# Substitutions in a minibinder against glucose-inhibited division protein B

The surface covered by this binder is an exposed β-strand edge on glucose-inhibited division protein B from Chloroflexota, flanked by hydrophobic patches and several arginines. The 69-residue minibinder paired its first strand with that edge and laid its helices and second strand alongside.

Target sequence, possibly a single domain: MYTGRAEDLARGKDLRDGFDLVVVRALAKLPLLLELGLPFCKTGANLVALKHAGDGSEQDEAANALSELNGFIERISTVQLDGLTDDRVVISVKKMASTPARYPRAVGVPRKRPL

Starting binder: MLDRLAALLDRLGSPSVILAYKRDDDKPQIEVFAIDADDEEIDDLRLSMSAIADEFRELFDALADELRQ

Folding the sequences together gives this model.
Amino acid sequence: MYTGRAEDLARGKDLRDGFDLVVVRALAKLPLLLELGLPFCKTGANLVALKHAGDGSEQDEAANALSELNGFIERISTVQLDGLTDDRVVISVKKMASTPARYPRAVGVPRKRPL
Amino acid sequence: MLDRLAALLDRLGSPSVILAYKRDDDKPQIEVFAIDADDEEIDDLRLSMSAIADEFRELFDALADELRQ
């Protein structure tokens, strides 16, 4: 387990672009999850986000982030946890090209000003 | 497979988390990056991951293969 902010860790040579799958769970909107997670992915690998089901606007909300981060949503699936009434969605995003060097932005910026 | 992913992630508790999986010929590795977590939450997450690491590794390996297709 690494110590530090995801924004800083994703710039490290040993970690950036180094992973075959990135799974993100957070109580945050998709653009934040994409900016923090996609830099860890190898090109061609996927980021998988687990979120509470929203009003179905996740793709529209993330359109700019996907374009800026070179991600492409391949699938949005609804899943149900045993004993819970809340639906969850799993969003699979393929990394189509390398993440531009400017991302992730400085610590705190992705949360305060999501793409 | 996605239902099992959701259940395993729910068992990790409350901290926001990035789980990064790297396939290795000898030993697949999962790195954990906590988002906005304090030291106690990081310690709790580390323990929770240790307890179920084999399940995550198996699931992540299968999921990575499926998505590559």

All structures and binding effects were computed rather than measured. Each mutant was made from the best design so far and compared with it.

## I18V and A20E

In silico, I18V with A20E lowered affinity. On the binder's first strand, Ile18 had touched target Val24, Leu36 and Phe40, whereas valine reached only Val24. Glu20 put a charge against target Phe19 and Phe40. Either change could have been costly on this greasy patch.

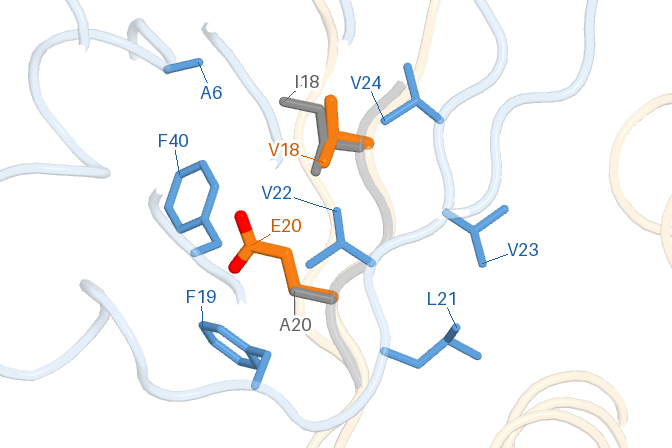
I18V and A20E near target Phe19, Val24 and Phe40, with old side chains gray, new ones orange and target residues blue. Each close-up shows one of several predicted models, with close polar atoms joined by dashes; only those that persist from model to model count as bonds in the text.

## L5I and F33V

Introducing L5I and F33V gave no predicted shift in binding. Leu5, in the first helix, had only grazed the target, and isoleucine made no lasting contact. On the second strand, Val33 lost target Tyr2 and Leu15 but kept Leu9 and Phe40 and added Ala6, perhaps enough to compensate.

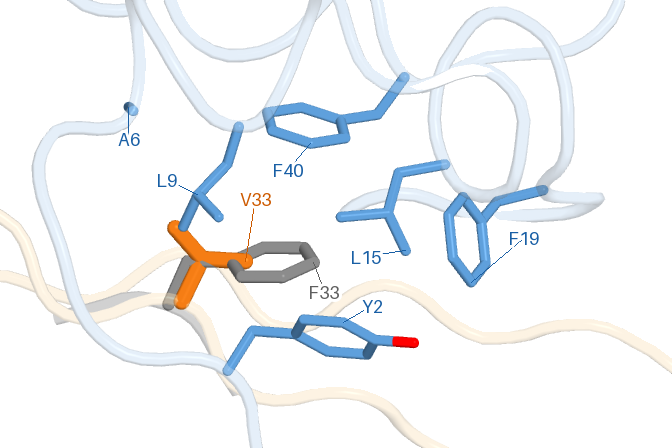
F33V beside target Tyr2, Ala6, Leu9, Leu15 and Phe40.

## S16F and L45I

The S16F and L45I mutant was probably indistinguishable from the best design so far in modelled affinity. Loop residue Phe16 reached beyond target Ala26 to Val24, Leu32, Leu33 and Leu36, and Ile45 met target Met1. Binder Ile35 lost Leu36, however, so some of the new packing may simply have replaced old.

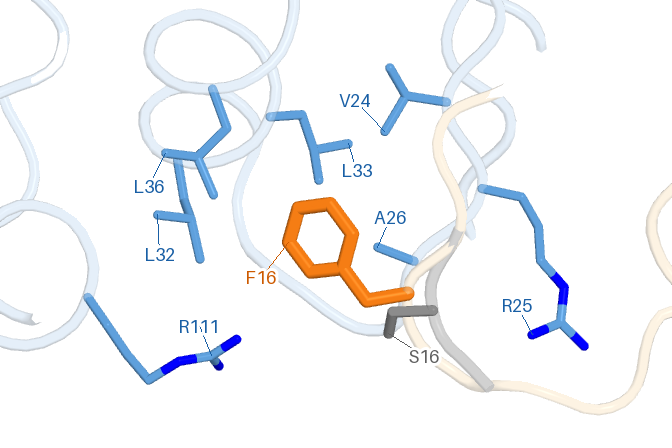
S16F among target Val24, Ala26, Leu32, Leu33 and Leu36.

## A20L and F60R

A20L with F60R was predicted to lower affinity. Leu20 added target Val22 and Phe40 to its Phe19 contact. In the second helix, Phe60 had covered target Leu21 and Val23, and arginine left both. Losing that hydrophobic cover plausibly outweighed any gain, though Leu20 may also have been too bulky.

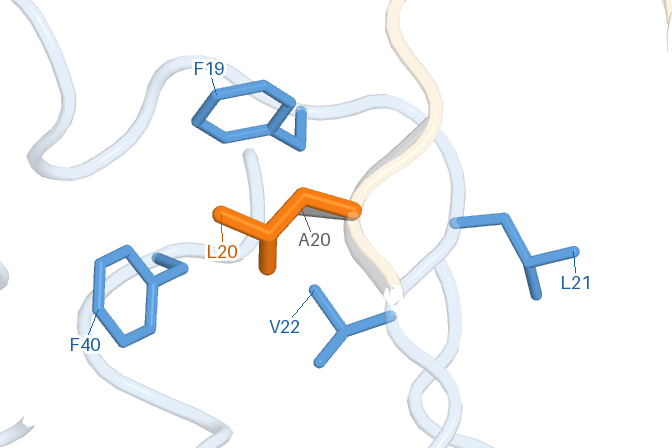
A20L beside target Phe19, Val22 and Phe40.

## A6I

Introducing A6I improved predicted binding, and it was carried forward. In the first helix, alanine had touched target Leu50 and Leu81. Isoleucine gave up Leu50 but spanned Val79, Leu81 and Arg88, apparently filling this largely nonpolar surface better. Binder Asp10 also gained a salt bridge with target Arg25.

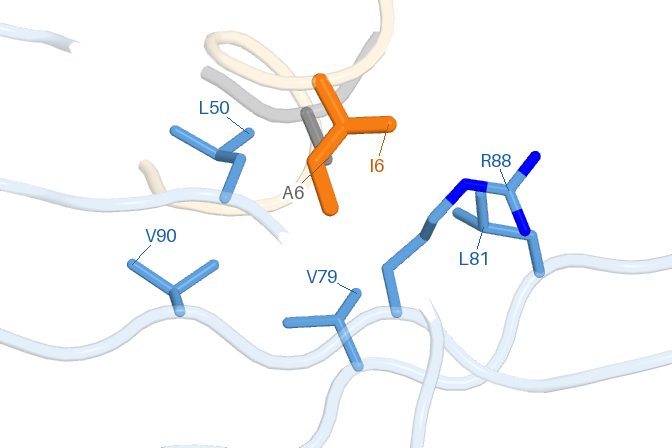
A6I among target Leu50, Val79, Leu81 and Arg88.

## I6V and R23F

I6V with R23F probably bound more loosely, according to the prediction. The shorter Val6 no longer reached target Val79, which fitted the idea that this site rewarded reach. Phe23 kept the loop's backbone hydrogen bond to target Asp20 but removed a positive charge near that acid, another possible cost.

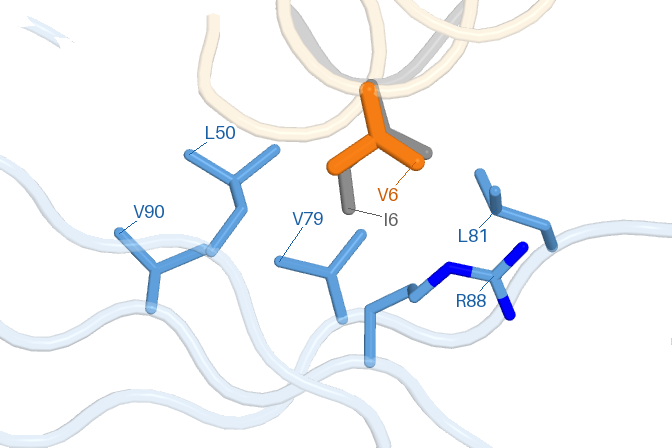
I6V near target Val79, Leu81 and Arg88.

## P15V and I35M

In silico, P15V with I35M left affinity about unchanged. Position 15 traded contact with target Leu27 for a backbone hydrogen bond to Arg25. Met35 extended from target Leu36 to Ala26, Leu32 and Leu33. As with Phe16, greater loop coverage of this patch came without a net gain.

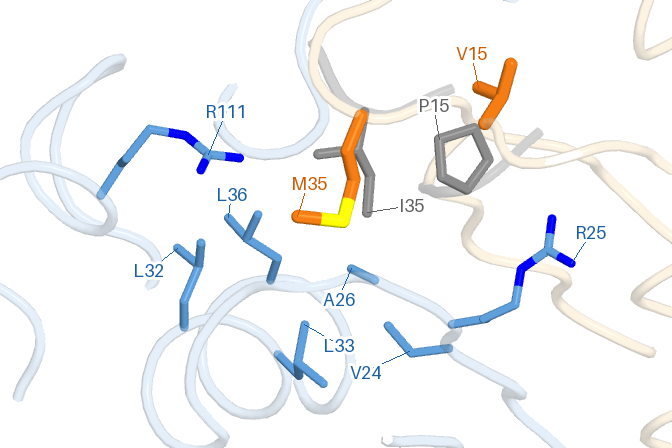
P15V and I35M near target Arg25, Ala26, Leu32, Leu33 and Leu36.

## L9R and A20I

Introducing L9R and A20I brought a steep decline in predicted binding. In the first helix, Arg9 still touched target Leu50 but sat close to Arg88, and binder Asp10 lost its salt bridge to Arg25. Charge repulsion was a likely cause. Ile20 added target Val22 and Phe40, and its own effect could not be separated.

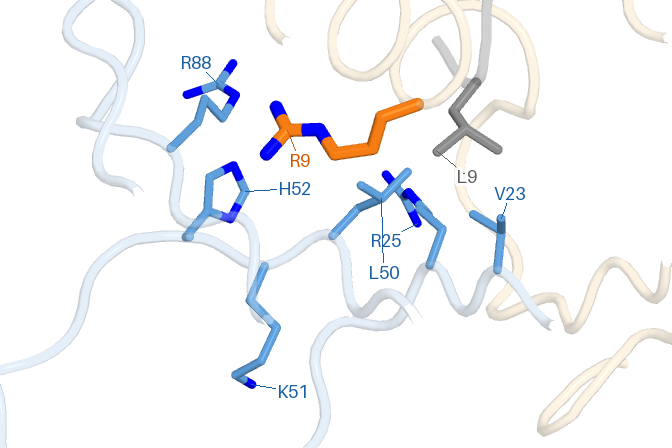
L9R near target Arg25, Leu50 and Arg88.

## D36G and F60M

The D36G and F60M mutant looked about as tight as the best design so far in the model. Gly36 gave up salt bridges to target Arg5 and Arg111, which may have mattered little, and made a backbone hydrogen bond to Glu7. Met60, unlike arginine, preserved the hydrophobic cover over target Leu21 and Val23.

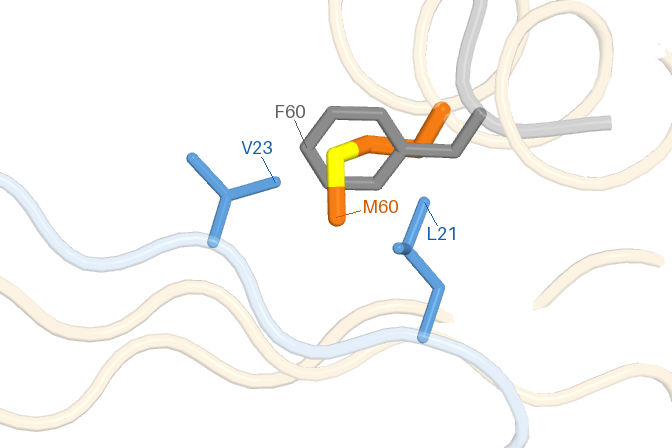
F60M beside target Leu21 and Val23.

## Y21F and F33P

Y21F with F33P was computed to lower affinity sharply. Phe21 kept the strand pairing with target Asp20 and Leu21 but lost its packing against Leu21. Pro33 abandoned target Tyr2, Leu9, Leu15, Phe19 and Phe40. Proline also lacks a backbone NH, so it may have disturbed the second strand.

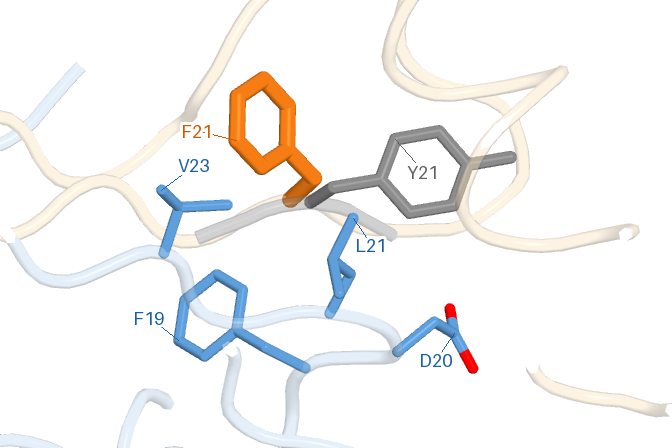
Y21F near target Phe19, Asp20, Leu21 and Val23.

## Y21A and F33L

Introducing Y21A and F33L weakened predicted binding. Ala21 preserved the backbone pairing but lost side-chain contact with target Leu21. Leu33 retained target Tyr2, Leu9 and Phe40 while losing Leu15 and Phe19. Since valine had been tolerated at 33 in an earlier background, the missing tyrosine was the stronger suspect.

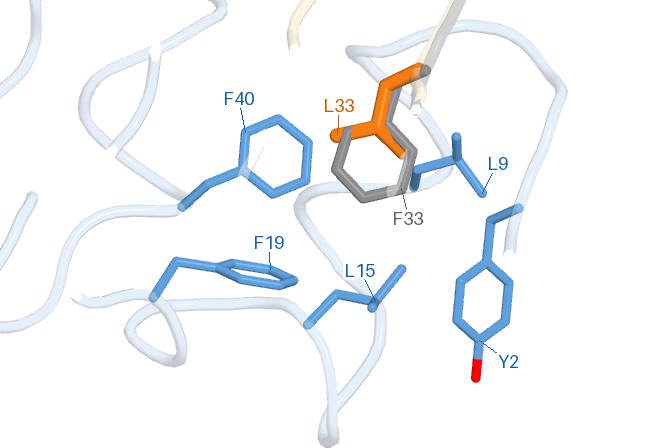
F33L among target Tyr2, Leu9, Leu15, Phe19 and Phe40.

## L9M and A34G

L9M with A34G was probably tighter in the model, and both substitutions were kept. Met9 retained target Leu50 and the backbone hydrogen bond to Arg25, while adding side-chain contact with Val23 and Arg25. A flexible, uncharged chain could plausibly lie along arginine without repulsion. Position 34 only brushed the target before and after, so the contacts did not reveal its share.

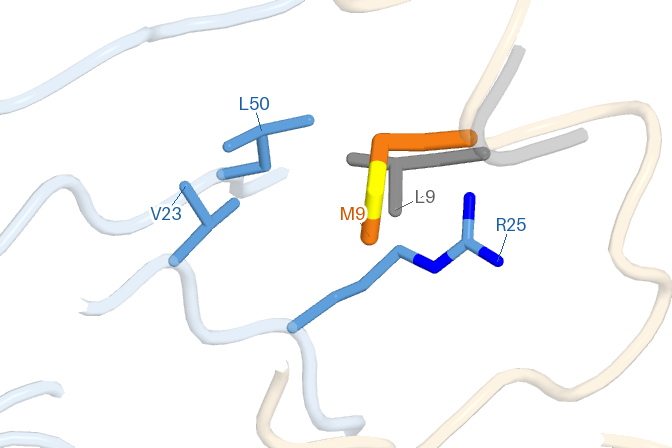
L9M among target Val23, Arg25 and Leu50.

## Y21N and A64Q

In silico, Y21N with A64Q greatly reduced affinity. Asn21 lost both the packing against target Leu21 and the backbone pairing with Asp20 and Leu21, turning instead to Gly18 and Phe19. Gln64, in the second helix, remained as marginal as alanine. The paired strand had apparently frayed at its end.

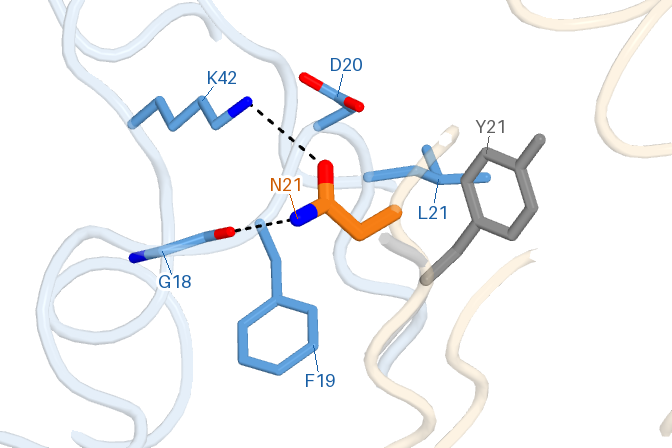
Y21N near target Gly18, Phe19, Asp20 and Leu21.

## E31S and V32A

Introducing E31S and V32A improved predicted binding, and both were carried forward. Ser31 kept target Tyr2 and Phe19 and hydrogen-bonded to the Tyr2 backbone. Val32 had made no lasting contact, but Ala32 paired its backbone with target Tyr2 and Gly4, and binder Gly34 also paired with Gly4. The smaller side chains seemingly let the second strand close against the target's N-terminal strand.

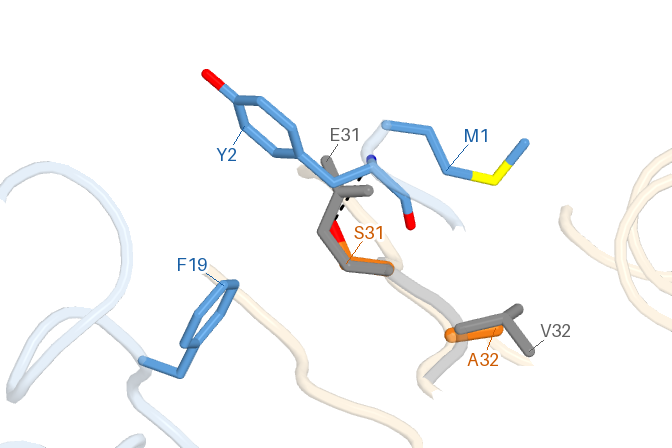
E31S and V32A beside target Met1, Tyr2 and Phe19.

## D3E and S16D

D3E with S16D probably loosened binding in the model. Glu3, in the first helix, gained contact with target Leu81. Asp16 stayed against target Ala26 but lost serine's hydrogen bond to the Leu27 backbone, and binder Asp10 lost its salt bridge to Arg25. A charge may have suited this loop poorly, since uncharged phenylalanine had been tolerated earlier.

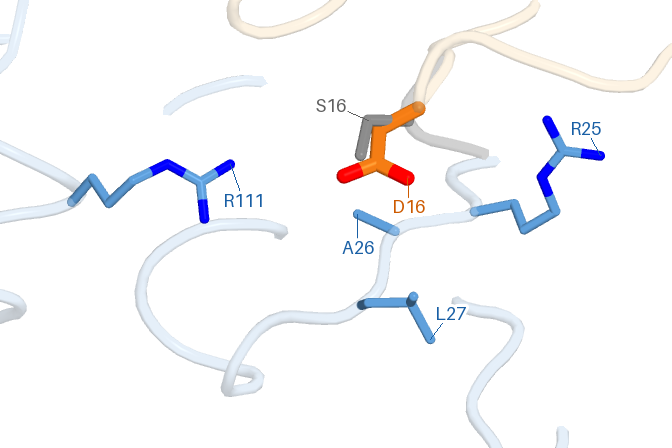
S16D near target Arg25, Ala26 and Leu27.

## L19V and A64F

L19V with A64F was predicted to raise affinity, and both were kept. Val19 maintained the backbone pairing with target Val23, and its β-branched side chain generally favors strands. Where Ala64 had just skimmed target Leu21, phenylalanine rested against Asp20, as binder Tyr21 now did too. Strand stability, added coverage or both could have helped.

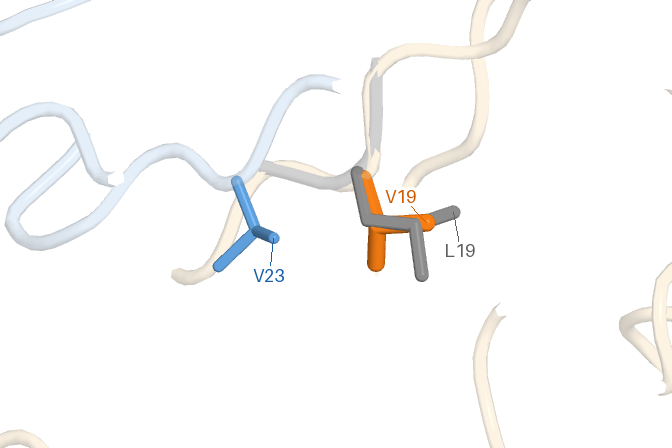
L19V beside target Val23.

## L5T and M9R

Introducing L5T and M9R caused a large drop in predicted binding. Thr5 kept target Leu50 but lost Val23. Arg9 also left Val23 and, despite a hydrogen bond to target His52, lay close to Arg25 and Arg88. Binder Asp10 lost its salt bridges to both, again pointing to misplaced positive charge.

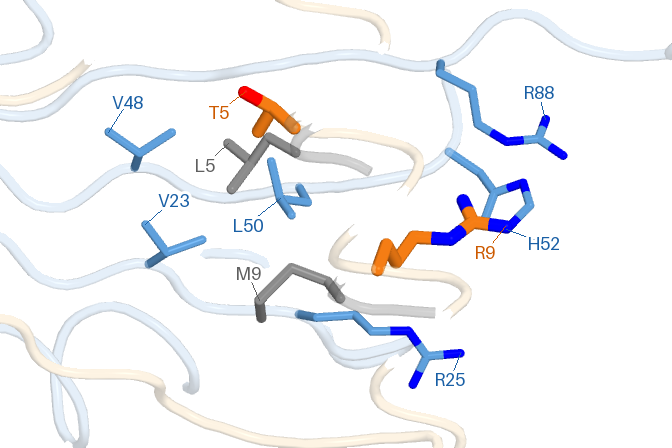
L5T and M9R near target Val23, Arg25, Leu50, His52 and Arg88.

## What the predictions favor

The best design overall carried A6I, L9M, L19V, E31S, V32A, A34G and A64F. It was predicted to bind far better than the starting binder, with a confidently modelled interface.

Final binder: MLDRLIALMDRLGSPSVIVAYKRDDDKPQISAFGIDADDEEIDDLRLSMSAIADEFRELFDALFDELRQ

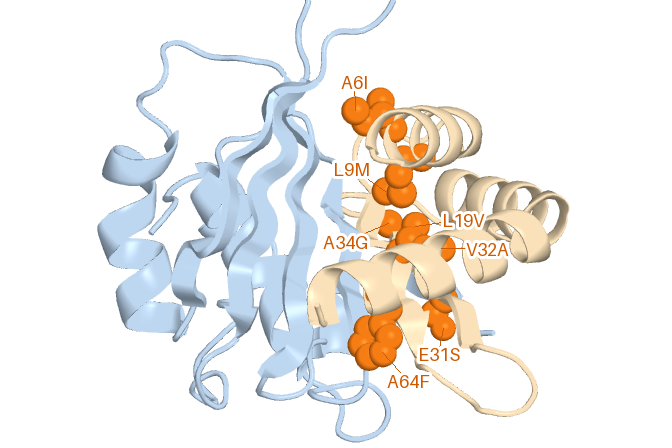
The final complex, with the target pale blue, the binder pale orange and side chains that differ from the start as orange spheres.

The predictions favored backbone pairing along two target segments. Binder Val17, Val19 and Tyr21 ran along target Asp20 to Arg25, while small residues at binder positions 31, 32 and 34 lay against target Tyr2 to Ala6.

Hydrophobic side chains carried the packing around these strands. In the first helix, the favored set was Leu5, Ile6 and Met9 over target Val23, Leu50 and Val79, with acidic Asp10 facing Arg25 and Arg88. Binder Ile18 and Phe33 covered the patch around target Phe40. Tyr21, Phe64 and a phenylalanine or methionine at 60 covered target Asp20, Leu21 and Val23.

The predictions argued most strongly against mutants with arginine at binder position 9, proline at 33 or asparagine at 21. Mutants that otherwise replaced Tyr21, shortened Ile6 or Ile18, enlarged Ala20, or put a charge at 16 or 60 also fared worse. All of these came with a second substitution, so the individual blame remains an inference.